The target is a nuclease from Chloroflexota, possibly a single domain of it: MLRHALVTLTLLVLVACGKSNVAPTPPMAYPSMPTDLPRAEMVRVVDGDTIQVRINGQLERVRLIGIDTPEAVDPRRPVECFGREASEHARQLLNVPYVRLEADPSQDSRDRFGRMLRYVWLEDGRMVNLEQLLGGYAFEYTFRVPYAYQAEFKAAERIAREDQVGLWAPETCGGENFPLE

The starting design is a 70-residue minibinder: MRKMTEEEMKEALEFHLEYAEEMIAKGEDDIDEIIKVGLDLLQTEAEEKGIEFSYEDKKEVAKKVDEALK

The site has two parts. The target's strands present R44, V46, Q52, L59 and R61, while its loops present the stretch from E71 to R77, along with R112, F113 and R115. The binder meets this arginine-rich surface mainly with helix 2, helped by helix 3, helix 1 and a connecting loop.

All structures and binding effects described here are computed predictions rather than measurements. Each design makes one or two swaps in the running best, initially the starting sequence, and is compared with it.

## Design 1: A62H

Binder A62, in helix 3, rests against target R76. According to the prediction, swapping it for histidine makes the binder worse at holding the target. No reliable bound arrangement emerges, so the cause is uncertain, though the ring may crowd the arginine. Alanine stays.

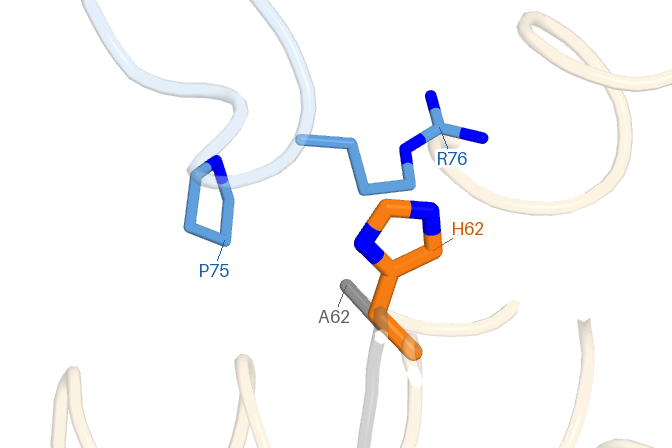
A62H near target P75 and R76, with the old side chain in gray, the new one in orange and target residues in blue. Dashes in these pictures mark polar contacts in a single prediction; the description keeps to bonds found in a majority of the models.

## Design 2: T44D

Binder T44, in helix 2, hydrogen-bonds to target Q52 and lies against both Q52 and L59. With T44D, the complex is predicted to form less readily, and the swap is dropped. The new contacts cannot be assigned, but a charged carboxylate plausibly suits the neighboring leucine less well than threonine, with its methyl group.

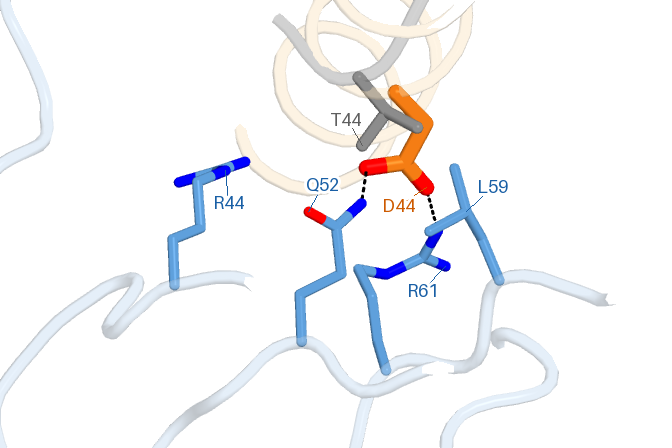
T44D among target R44, Q52, L59 and R61.

## Design 3: Y55W and A62G

In binder helix 3, Y55 touches target P75 and A62 touches target R76. The computed consequence of swapping both is a large gain in complex formation, making this the running best.

W55 spreads across target V73, D74 and P75, while G62 only grazes R76. Binder D32 gains a salt bridge to target R77, and binder I34 reaches target F113. Binder E28, Q43 and T44 stop packing against target R112, R44 and Q52, respectively. The broader indole ring probably covers the loop better, although neither swap is tested alone.

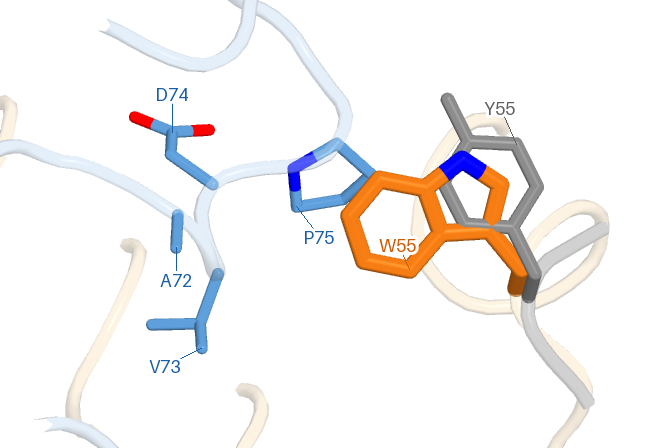
Y55W beside target A72, V73, D74 and P75.

## Design 4: E28F and I35L

Binder E28, in the loop, forms a salt bridge with target R112 and touches F113, while binder I35 leans on target R76. With both swapped, predicted affinity falls far below the running best, and neither is kept. The binder's placement is uncertain. The missing charge, the bulky ring or leucine's different branching could each be responsible.

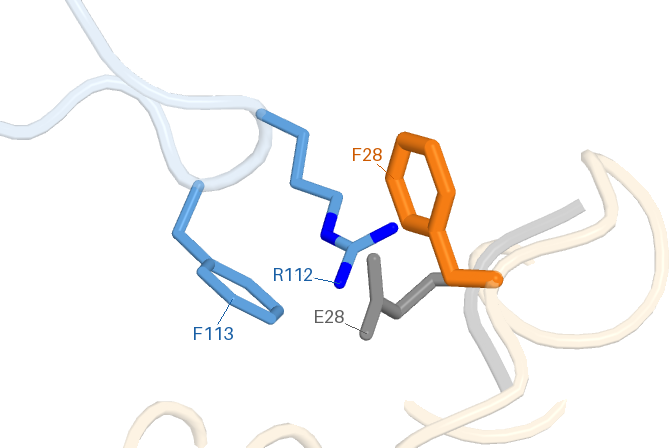
E28F with target R112 and F113.

## Design 5: I34V and K36M

Binder I34 contacts target F113. Binder K36 lies along target E71 and D74, pairing with the charge of E71 but sitting near the like-charged R77. The modelled complex bearing both swaps is likely looser than the running best, so they are set aside.

The shorter V34 hardly reaches target F113. M36 touches target V73, D74 and P75, and binder K63 meets target R76. This added packing apparently cannot repay the lost salt bridge and the reduced contact with the ring.

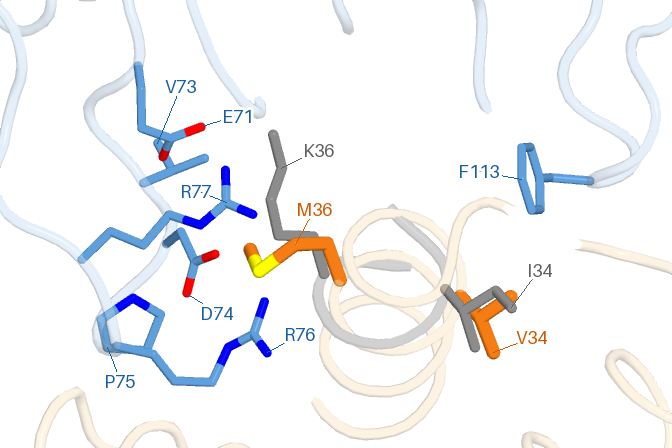
K36M and I34V with target E71, V73 through R77, and F113.

## Design 6: Y19R and D32E

Binder Y19, in helix 1, only brushes target F113. Binder D32 bridges to target R76 and R77, close to the acidic D74. As a result of the two swaps, predicted affinity decreases sharply, and the running best stands. There is no dependable structure to inspect, but a longer acid might misalign the bridges, and an added arginine might be repelled by the basic site.

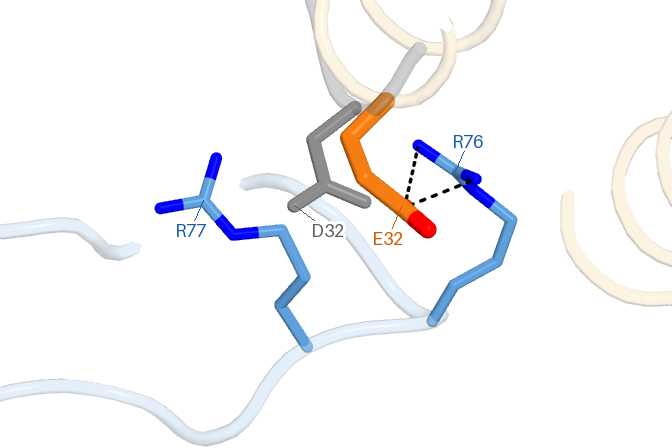
D32E next to target R76 and R77.

## Design 7: E28I and E33I

Both binder glutamates touch target F113, with E28 pairing with target R112 and E33 with target R115. The prediction is that two isoleucines make the binder much worse at holding the target, so both are discarded. How this design would sit is unresolved. Removing two acids that face arginines is a plausible cost, though their shares cannot be separated.

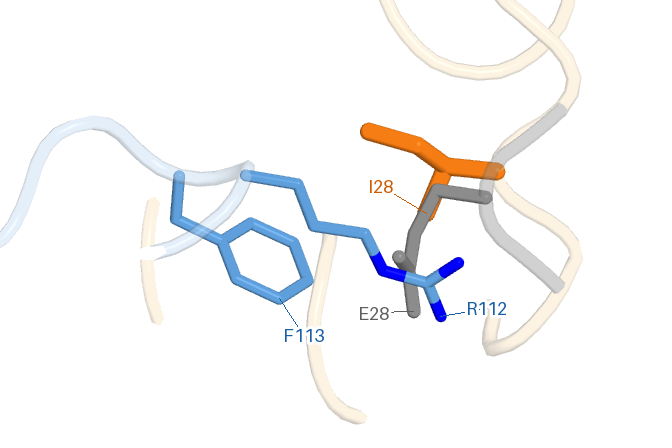
E28I alongside target R112 and F113.

## Design 8: K36A and E47L

Binder K36 bridges to target E71 and touches D74, whereas binder E47 makes only glancing contact with target R44. After these swaps, the complex is expected to form far less readily, and neither is retained. No trustworthy placement results. Alanine cannot supply lysine's reach or charge, which may explain the loss, but E47L could also contribute.

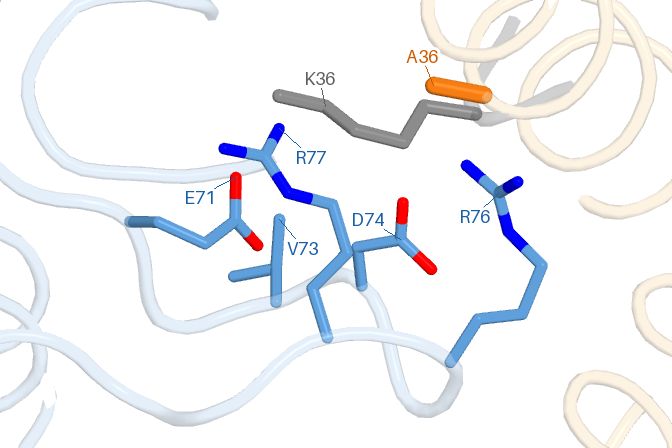
K36A amid target E71, V73, D74, R76 and R77.

## Design 9: E28V

This swap changes only binder E28, which pairs with target R112 and contacts F113. Its predicted effect on complex formation is a large gain, and V28 joins W55 and G62 in the running best.

Valine nestles against both target R112 and F113, while neighboring binder D29 takes over the salt bridge to R112. The loop thus seems to gain nonpolar packing without giving up its charge pair. Phenylalanine and isoleucine may have been too large here, or their accompanying swaps may have masked a benefit.

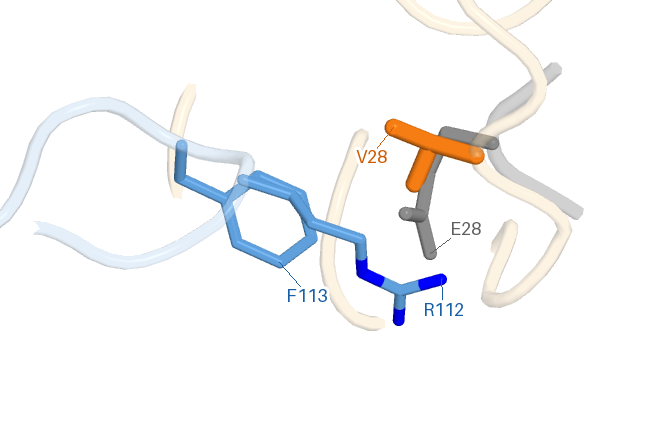
E28V near target R112 and F113.

## Design 10: Y19F and W55L

Binder Y19 skims target F113, and binder W55 covers target V73, D74 and P75. With both swapped, computed affinity is greatly diminished versus the running best, which remains in place.

F19 is as marginal a contact as tyrosine, but L55 keeps only target P75. Binder K36 gains a salt bridge to target D47, while binder D66 loses its bridge to target R76. Reduced coverage of the loop seems the likeliest cause.

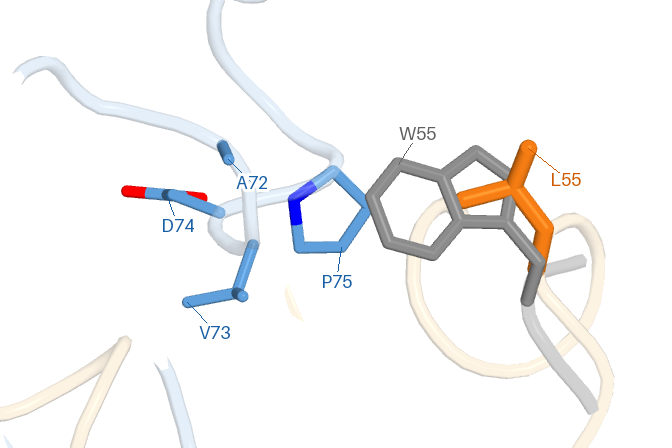
W55L beside the target stretch from A72 to P75.

## Design 11: K63L and D66E

In helix 3, binder K63 scarcely meets target R76, while binder D66 forms a salt bridge with it. The modelled complex carrying both swaps is likely tighter, and this design becomes the running best.

L63 and E66 both pack against target R76, and E66 preserves the bridge. Binder K36 also no longer sits close to target R77. Arginine has a hydrocarbon stem and a charged tip, so replacing a nearby positive charge with leucine and lengthening the acid may serve both parts.

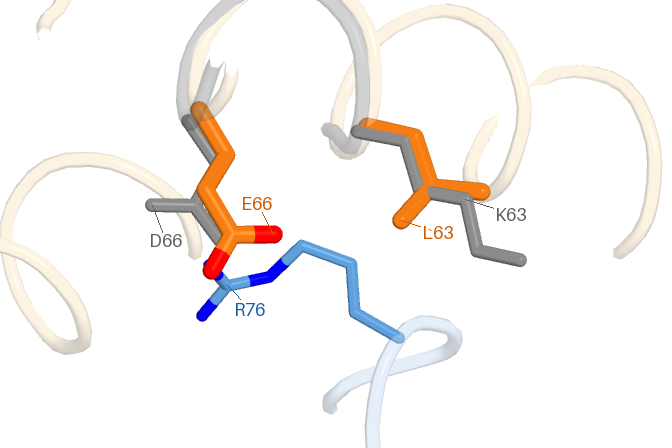
K63L and D66E around target R76.

## Design 12: I35E

Binder I35 also lies against target R76. As a result of I35E, modelled affinity decreases, so isoleucine stays.

E35 keeps the contact and adds a salt bridge. Binder D32 gains a backbone hydrogen bond to target R76 and is no longer close to target D74. These favorable-looking contacts do not explain the loss. Perhaps stripping water from another carboxylate costs more than the bridge returns.

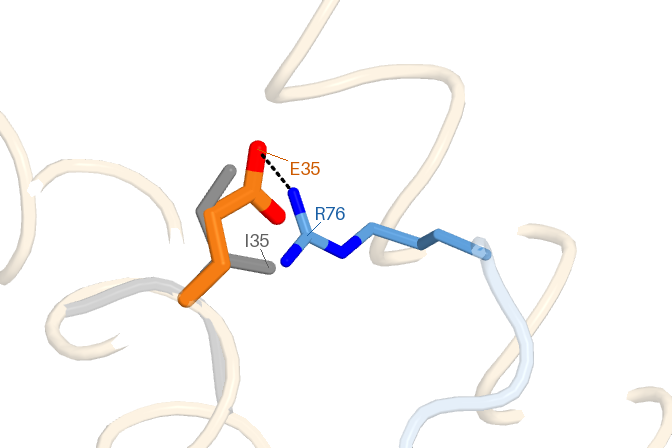
I35E next to target R76.

## Design 13: D32K and W55M

Binder D32 pairs with target R76 and R77, and binder W55 spans target V73 to P75. According to the prediction, these swaps leave the binder far less able to hold the target, and neither goes forward.

K32 makes a backbone hydrogen bond to target R76 but loses both bridges, and M55 touches only target P75. Charge reversal and reduced coverage could both hurt, despite a new bridge from binder K36 to target D47.

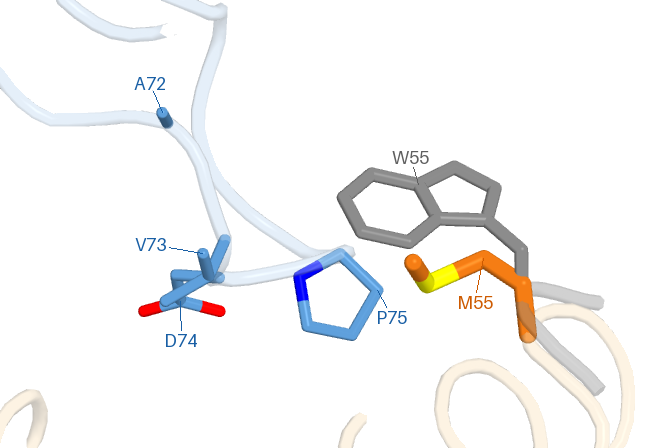
W55M with target A72, V73, D74 and P75.

## Design 14: D40E

Binder D40 faces the target's strands, bridging R44 and R61, touching V46 and making a backbone hydrogen bond with R61. Upon D40E, the complex is predicted to form much less readily, so aspartate is kept.

E40 retains the V46 contact and the R61 bridge, but loses the R44 bridge and the backbone bond. Binder T44 also loses its hydrogen bond to target R61, while binder D32 changes contacts as in design 12. One extra methylene appears to disrupt a closely fitted network, even with the charge conserved.

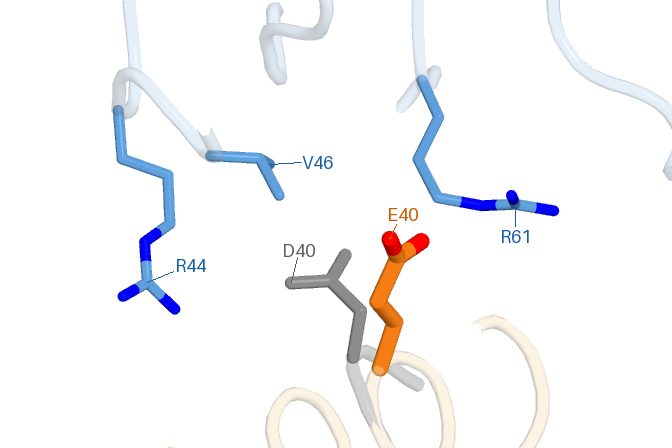
D40E among target R44, V46 and R61.

## Design 15: E33P

Binder E33, in helix 2, touches target F113 and pairs with R115. The computed consequence of proline here is a loss in complex formation, and the swap is dropped. P33 still meets target F113, but the bridge disappears and binder M23 loses contact with that ring. Proline lacks a backbone amide hydrogen, so it may disturb the helix as well as removing the charge.

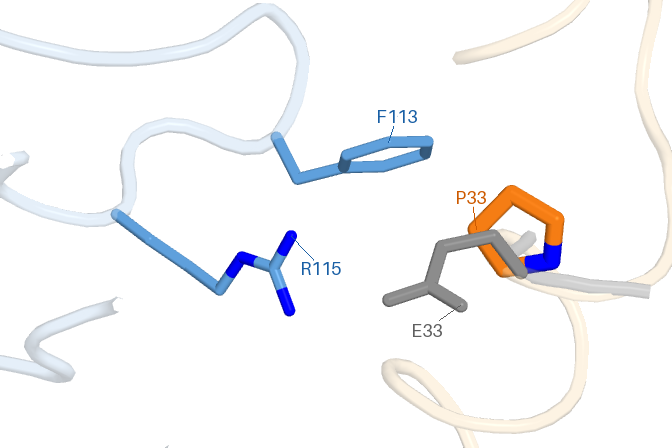
E33P near target F113 and R115.

## Design 16: V28M and I34R

Binder V28 contacts target R112 and F113, and binder I34 also rests on F113. With both swapped, expected affinity drops far below the running best, which is unchanged.

M28 keeps both contacts, but R34 hardly touches the ring. Binder M23 loses target F113, and binder D29 loses its bridge to target R112. The longer side chains, one of them charged, probably unsettle this compact cluster.

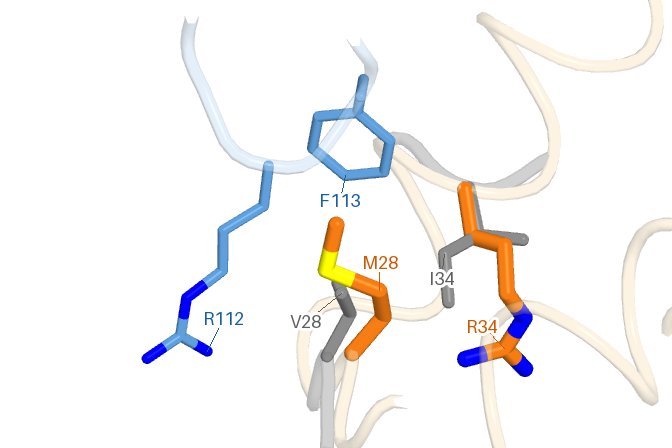
V28M and I34R with target R112 and F113.

## Design 17: E8D

Binder E8, in helix 1, has no lasting contact with the target. The modelled complex bearing E8D is likely about as tight as the running best, and the swap is not adopted. D8 makes no steady contact either, which presumably explains why shortening it matters little.

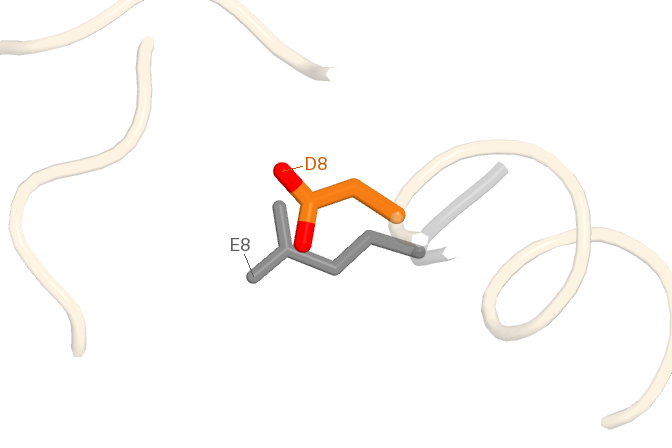
E8D, with no target residue close enough to be drawn.

## What the target wants

The overall best is design 11, which carries E28V, Y55W, A62G, K63L and D66E. Its interface is modelled with confidence, and it is predicted to bind far better than the start.

Its sequence is: MRKMTEEEMKEALEFHLEYAEEMIAKGVDDIDEIIKVGLDLLQTEAEEKGIEFSWEDKKEVGLKVEEALK

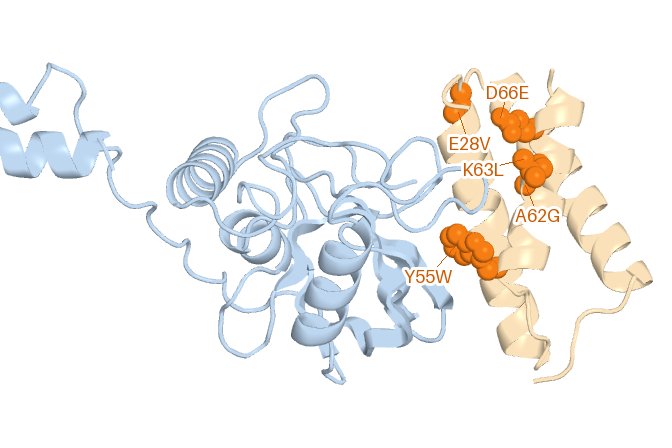
The whole final complex, with the target in pale blue, the binder in pale orange and side chains that differ from the start as orange spheres.

The predictions favor fitted nonpolar contacts on the target's loops. Around target F113, that means a compact valine at binder position 28, together with M23, I34 and V37. Across target V73 to P75, it means a broad tryptophan at binder position 55, with L39 also meeting the proline. Around target R76, the favored binder combination is I35, L63 and E66, with a small residue at 62.

They also favor accurately placed polar groups: binder D29 opposite target R112, binder D32 opposite R76 and R77, binder E33 opposite R115, and binder K36 opposite E71. On the strands, the binder's short D40 bridges target R44 and R61, while its T44 hydrogen-bonds to target Q52 and R61.

Among single swaps, the predictions argue against histidine at binder position 62, proline at 33, glutamate at 35 or 40, and aspartate at 44. Paired swaps suggest, less certainly, avoiding a smaller residue at 55, a positive charge at 32 or 34, and the loss of lysine at 36. Although the site is rich in arginine, the modelled preference is for acids of suitable length at particular positions, with nonpolar packing between them.